# Mutating a nanobody against pyridoxamine 5'-phosphate oxidase

The target, pyridoxamine 5'-phosphate oxidase from Aquificota: MLPKELFDLMRELSIFPAVLATVDAGGDMHQTFITWLYPIEQNLIRMALSSNSKSAQNMIQTQKASLFFFAPNTAIACYGSVRLVKERIESVKFPVNVFEMEVQKVENCLFPGGTVLGVVPFMHTGNLQKAAELDSLVLEALKG

The starting binder, a nanobody (VHH): EVQLVESGGGLVQAGGSLRLSCVASGIRIRLREIAWYRQPPGNERDWVATISFYAYEYADSVKGRFTVSRDNAKNTLYLQMNSLEPEDTATYYCWDLKKRIWGQGTLVTVSS

Here is the predicted structure of the unmutated complex.
Amino acid sequence: MLPKELFDLMRELSIFPAVLATVDAGGDMHQTFITWLYPIEQNLIRMALSSNSKSAQNMIQTQKASLFFFAPNTAIACYGSVRLVKERIESVKFPVNVFEMEVQKVENCLFPGGTVLGVVPFMHTGNLQKAAELDSLVLEALKG
Amino acid sequence: EVQLVESGGGLVQAGGSLRLSCVASGIRIRLREIAWYRQPPGNERDWVATISFYAYEYADSVKGRFTVSRDNAKNTLYLQMNSLEPEDTATYYCWDLKKRIWGQGTLVTVSS
């Protein structure tokens, strides 16, 4: 299960930078940066991706994923099974899949002698007002 | 629930400096993406600068003259404006990206 402090922080931020790792049917790994993720419960995380992305295709094929989180005093890998819960978000004008991960394993990746000071710095670029609107629509779909 | 209140605007001569404040309530600004915008008289709102966590970015027209910062204990965002020019005359707003909330604005007038 996600640690309570991380779970609360992810819900407070709503847009949370993380690394998503997936595998294809041949066992080849893929990693990408993701921000559209929201923990419904400490063991249940929803995420949104372009349906054309390699990560979305991998998750449909193998139903496995890992999320890696950085936060204050936190470096955590979550592993679990994923399923497609929405093929698209009607309010979003391009094809976005919604997946749900059931967290099966949580691994503390900190080692003695080091720690993480904060969440990965992230900011939107380009048209900030359009980005904010899109984030709001996606987050609403993740929560419902 | 969420409010942003700007202050510190006023009349200043070209070459002068001002510091604007944006006091937030209902959110913790330490982890927020918040932007400064300005609206020149008779024009649309233009992006000025953004602060997110410990990262920041500026519009080309203000780079080297304007600096964003924040004081987490006071839940306040600042815009330090140096070497002001008449074209910096505008109403300045802060904007919280997550909630899409504007402050009321503070007027800055730069005289030549």

The site has three parts. The binder's CDR1 meets target helix residues E12 and L13 and also reaches target H124. CDR2 lies along the largely hydrophobic target loop from V119 to M123. CDR3 covers a second target helix, from L128 to S136.

Numbering runs sequentially along each chain and follows no antibody scheme. Each variant is compared with the parent, the best design so far. All structures and outcomes here are computed, not measured.

## 1. L31->F/E57->I

In CDR1, L31 rests on target L13, while E57 in CDR2 lies against target M123. The pair is predicted to be strongly deleterious, and the binder can no longer be placed reliably. Both replacements add hydrophobic surface, which evidently is not enough, but neither can be singled out.

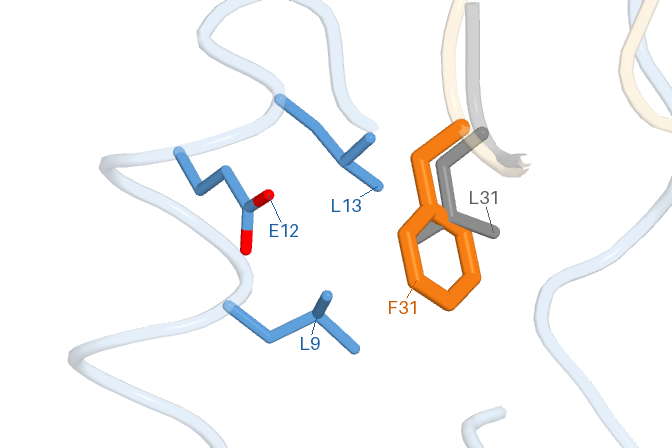
L31->F laid onto the parent's pose near target L9, E12 and L13, with the old side chain gray, the new one orange and target residues blue. Only one of the repeated predictions is pictured each time, with dashes for its possible hydrogen bonds; only those that persist from model to model count as bonds in the text.

## 2. E33->D/F53->M/K98->Y

Binder E33 hydrogen-bonds to the side chain and backbone of target H124, and F53 covers target V119 and P121. Binder K98 hydrogen-bonds to target S14 and the E12 backbone. This variant comes out far behind in the prediction. With no dependable pose and all three CDRs altered, the cause is unclear.

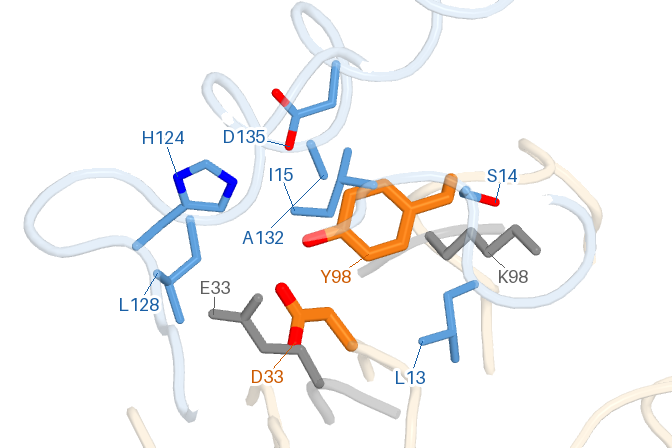
K98->Y and E33->D, with target residues including S14 and H124.

## 3. E33->D/Y56->L

Binder E33, the partner of target H124, now changes alongside Y56, a CDR2 residue that only grazes target M123. The mutations are predicted to impair binding severely, leaving no trustworthy pose. Aspartate keeps the charge but is one carbon shorter, so it may not reach target H124, although Y56->L could also contribute.

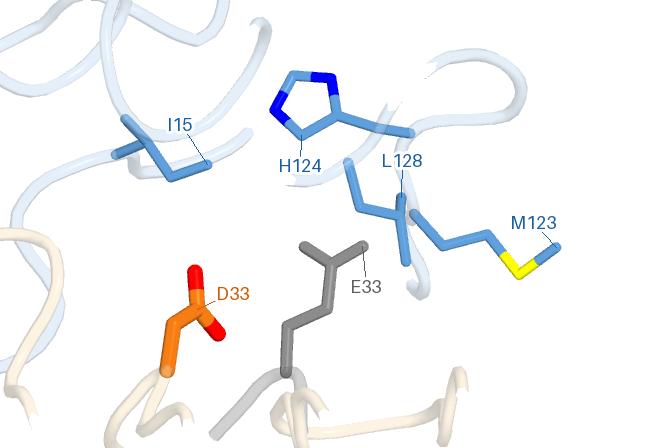
E33->D beside target I15, M123, H124 and L128.

## 4. F53->Q/K98->V

The ring of F53 sits on target V119 and P121, and K98 in CDR3 hydrogen-bonds to target E12 and S14. The prediction puts this variant far behind, with its placement uncertain. Giving up aromatic packing and polar contacts together may be too costly for this parent.

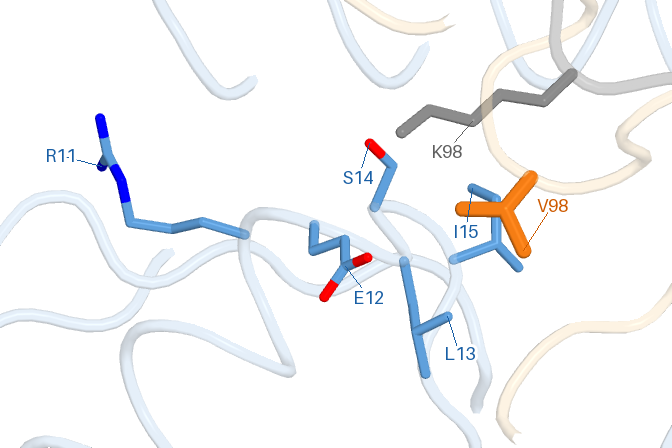
K98->V beside target residues R11 to I15.

## 5. R28->P/T50->S/R100->N

In CDR1, R28 forms a salt bridge with target E12, and T50 in CDR2 touches target M123. In CDR3, R100 lies along target A132 and E133 and hydrogen-bonds to S136. The set is predicted to be highly deleterious. No reliable complex emerges, perhaps because both arginines are removed from beside acidic target residues.

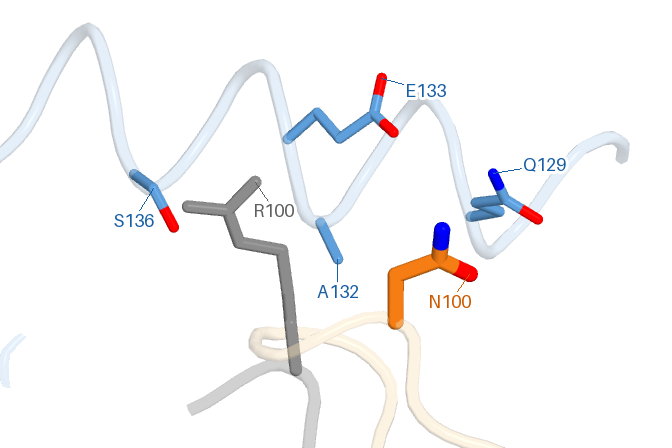
R100->N near target Q129, A132, E133 and S136.

## 6. L31->Y/K98->P

Binder L31 contacts target L13, between K98's hydrogen-bond partners, target E12 and S14. The pair is predicted to improve binding, and this variant becomes the parent.

Y31 spans target L9, L13 and V119, linking helix and loop, while P98 makes no lasting contact. The salt bridge to target E12 passes from binder R28 to R30, and framework W102 leaves target Q129. Tyrosine's wider reach is a plausible cause, though proline may also help by stiffening CDR3.

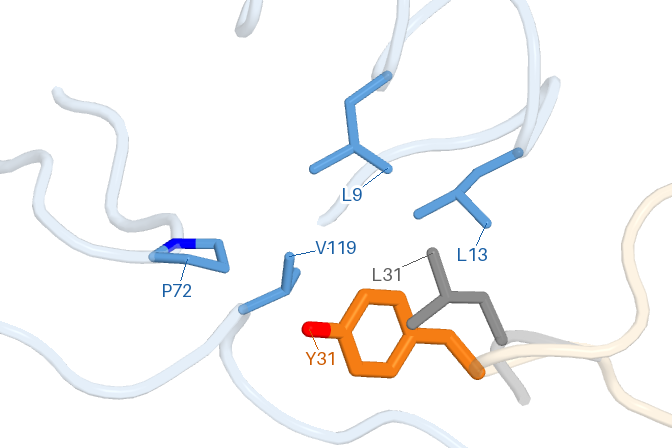
L31->Y among target L9, L13, P72 and V119.

## 7. Y56->K/R100->H

Binder Y56 brushes target M123, and R100 reaches along the target helix to S136. This combination is predicted to be deleterious. K56 stays peripheral, while H100 lies on target Q129, A132 and E133 without the hydrogen bond to S136. That loss may contribute, as may the change in CDR2.

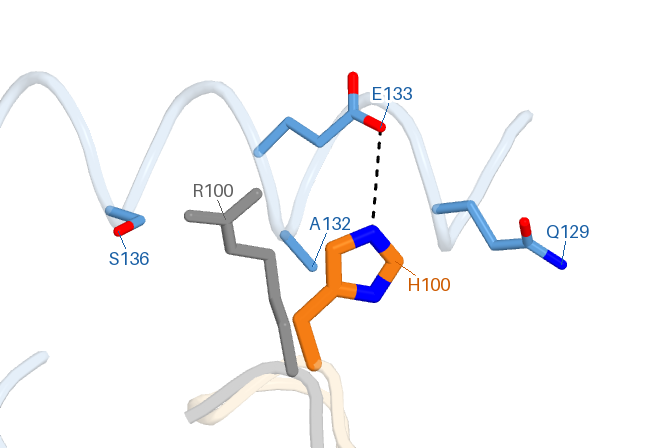
R100->H near target Q129, A132, E133 and S136.

## 8. R28->H/R100->Y

In this parent, R28 leans on target E12, and R100 contacts target A132, E133 and S136. The variant falls far behind in the prediction and has no well-defined pose. A rigid ring may fit poorly where a flexible arginine follows the helix.

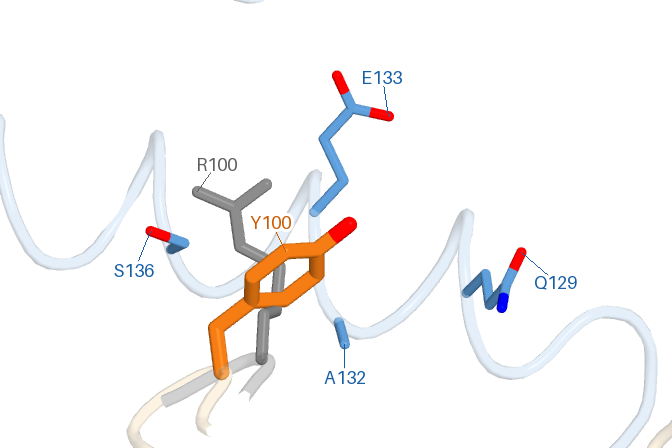
R100->Y near target Q129, A132, E133 and S136.

## 9. R28->S/R100->Q

The same arginines, facing target E12 and the second helix, become uncharged polar residues. The change is predicted to be neutral, so the parent stays. S28 hydrogen-bonds to target E12, Q100 retains only target A132, and Y31 loses target L13. Gains and losses may cancel, and the bond to target S136 appears dispensable here.

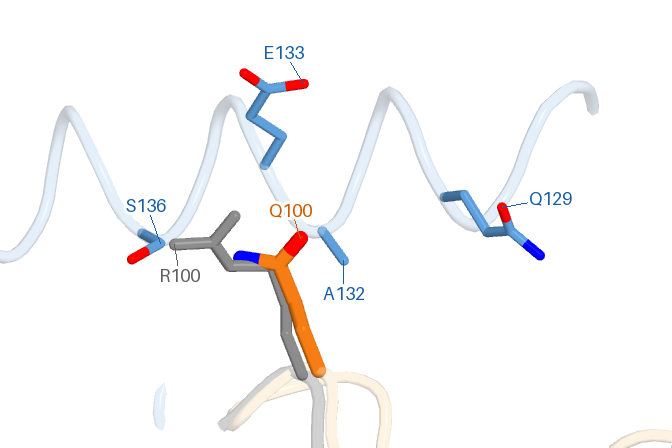
R100->Q near target Q129, A132, E133 and S136.

## 10. R28->H/T50->S

Binder R28 touches target E12, and T50 sits against target M123. The variant comes out about level in the prediction and is not kept. H28 touches and hydrogen-bonds to target E12, while S50 only skims target M123 and L128. Since histidine is tolerated here, R100->Y is the likelier problem in variant 8.

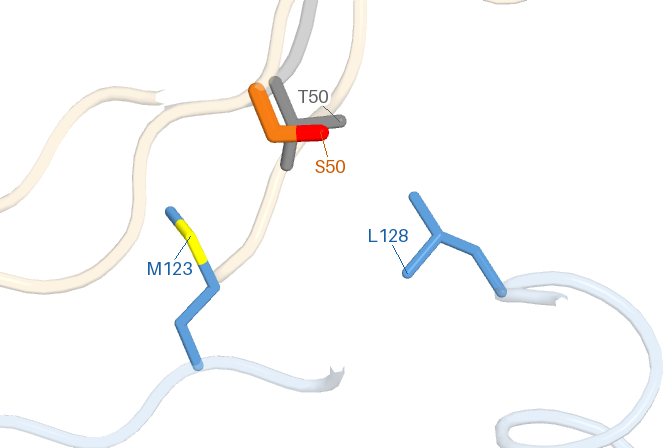
T50->S beside target M123 and L128.

## 11. R32->Q/S52->R

Both residues hydrogen-bond to the target backbone, R32 in CDR1 at E12 and S52 in CDR2 at F122. S52 also touches target M123. Replacing them is predicted to impair binding.

Q32 hardly reaches target E12. R52 keeps its hydrogen bond but loses target M123, and F53 comes away from target P121 and F122, suggesting that arginine crowds the loop. New contacts, from R28 to target E12 (a salt bridge) and W47 to target L128, apparently do not compensate.

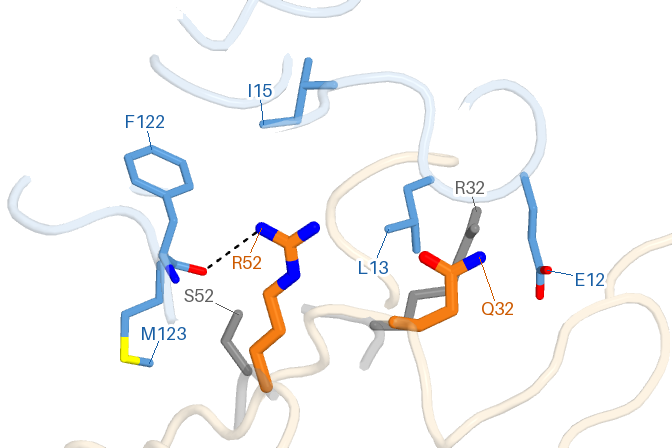
S52->R and R32->Q, with target E12, L13, I15, F122 and M123.

## 12. R28->S/L97->V

Binder R28 rests on target E12, and L97 in CDR3 sits among target H124, L128 and A132. The pair is predicted to be beneficial and is carried forward.

S28 hydrogen-bonds through its backbone to target E12, and V97 keeps only target L128. Y31 gains target P72 and G118, and framework Y37 gains target Q129, while R30 loses its salt bridge and F53 leaves target F122. The smaller side chains may let the binder settle differently, but their separate effects are unknown.

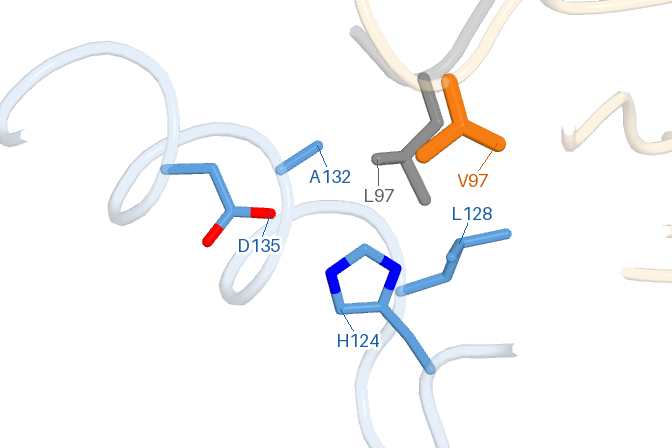
L97->V among target H124, L128, A132 and D135.

## 13. Y31->G/E33->D/F53->G

Binder Y31 covers target L13, P72, G118 and V119, E33 hydrogen-bonds to target H124, and F53 lies on target G118, V119 and P121. Predicted binding is greatly impaired, and no credible pose remains. Glycines remove packing surface and loosen loops, which probably compounds any cost of shortening E33.

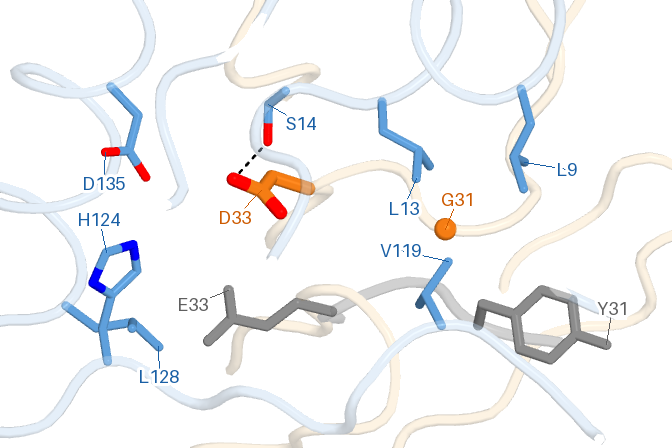
Y31->G and E33->D, with target residues including L13, V119 and H124.

## 14. A35->L/I51->L

A35 in CDR1 and I51 in CDR2 make only glancing contact with target L128 and M123, respectively. The pair is predicted to be strongly deleterious, with no settled pose. The contacts do not explain this. These positions commonly support the nanobody's own fold, which may be disturbed.

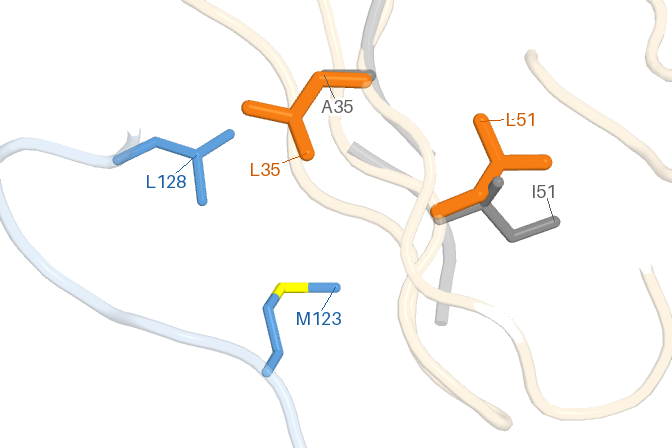
A35->L and I51->L laid onto the parent's pose near target M123 and L128.

## 15. S52->V/F53->Q/E57->K

Within CDR2, S52 hydrogen-bonds to the target F122 backbone, F53 covers target G118, V119 and P121, and both S52 and E57 touch target M123. The variant comes out ahead in the prediction and becomes the parent.

V52 trades the hydrogen bond for nonpolar contact with target P121 and M123. Q53 stays on target G118 and V119 and hydrogen-bonds to the V119 backbone, while K57 still touches target M123. Y37 shifts from target Q129 to L128, and Y31 loses target G118. F53->Q also appears in variant 4, so context seems to matter: here valine may supply packing that the ring gives up.

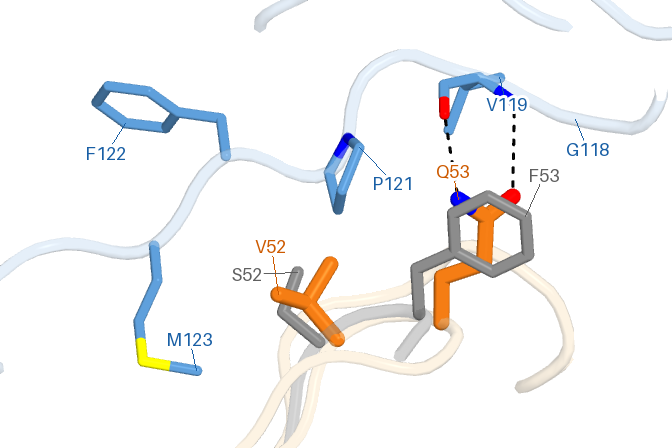
F53->Q and S52->V along target G118, V119, P121, F122 and M123.

## 16. Y31->N/V97->P

Binder Y31 contacts target L9, L13, P72 and V119, and V97 touches target L128. These mutations are predicted to impair binding. N31 keeps only target L13 and V119, and P97 remains on target L128. Among other shifts, K57 gains a hydrogen bond to the target T125 backbone and R100 loses target E133. The small, polar asparagine probably covers the hydrophobic patch less well, though proline may also strain CDR3.

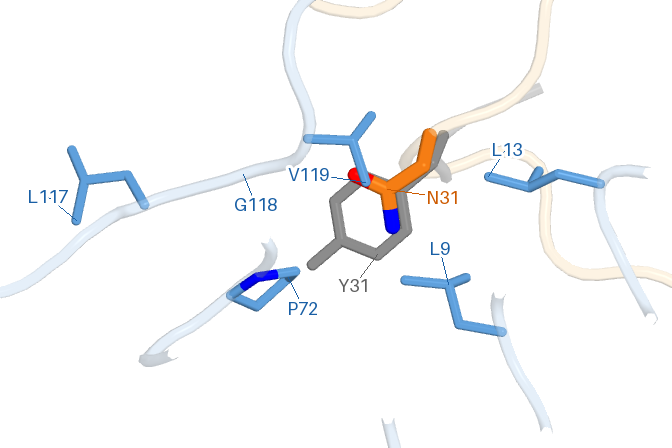
Y31->N, with target residues including L9, L13, P72 and V119.

## 17. S28->Y/Y31->L/R32->P

In CDR1, S28 and R32 both hydrogen-bond to target E12, and Y31 covers the neighbouring hydrophobic patch. The variant comes out far behind in the prediction. Y28 scarcely meets target E12, L31 keeps the patch except target P72, and P32 retains only a contact with target L13. Losing the hydrogen bonds is a likely cause, and proline has no donor to replace arginine's.

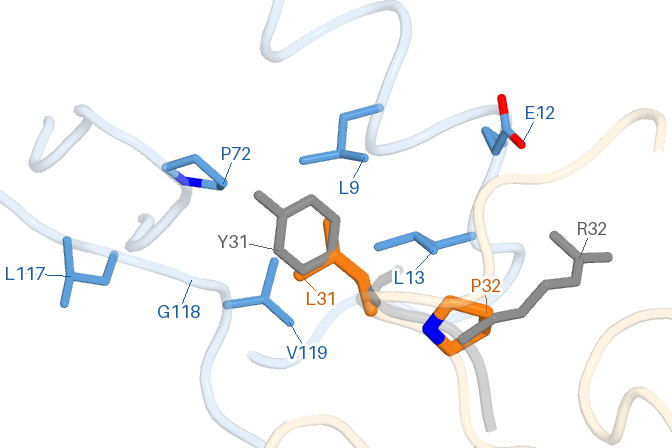
Y31->L and R32->P, with target residues including E12, L13, P72 and V119.

## What this target wants

The best design is variant 15, far ahead of the start in the prediction. It carries R28->S/L31->Y/S52->V/F53->Q/E57->K/L97->V/K98->P.

Its sequence: EVQLVESGGGLVQAGGSLRLSCVASGISIRYREIAWYRQPPGNERDWVATIVQYAYKYADSVKGRFTVSRDNAKNTLYLQMNSLEPEDTATYYCWDVPKRIWGQGTLVTVSS

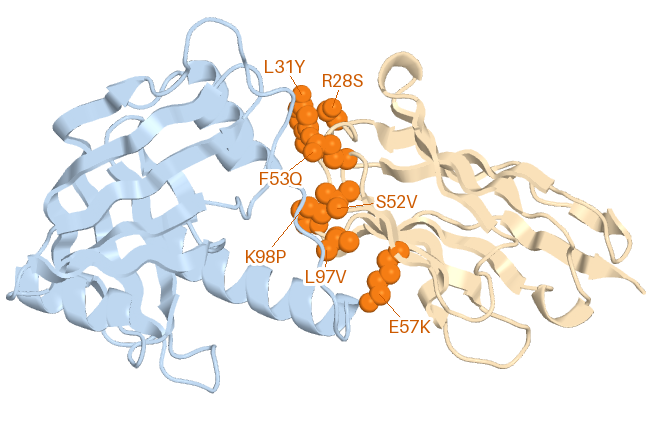
The final complex, with the target pale blue, the binder pale orange and side chains that differ from the start as orange spheres.

In CDR1, the predictions favor tyrosine at 31 across target L9, L13, P72 and V119. Around it they favor hydrogen bonding: S28 and R32 to target E12, and the full reach of E33 to target H124. In CDR2, they favor compact T50 and V52 against target M123, together with K57 and a Q53 that bonds to the loop's backbone. Against the second target helix, the favored design sets hydrophobic Y37, W95, V97 and W102 and the long, flexible R100.

The predictions disfavor variants with aspartate at 33, small residues at 31, loss of arginine at 32, bulk at 35 or 52, or rings at 100. Every variant combines mutations, so each of these preferences remains an inference.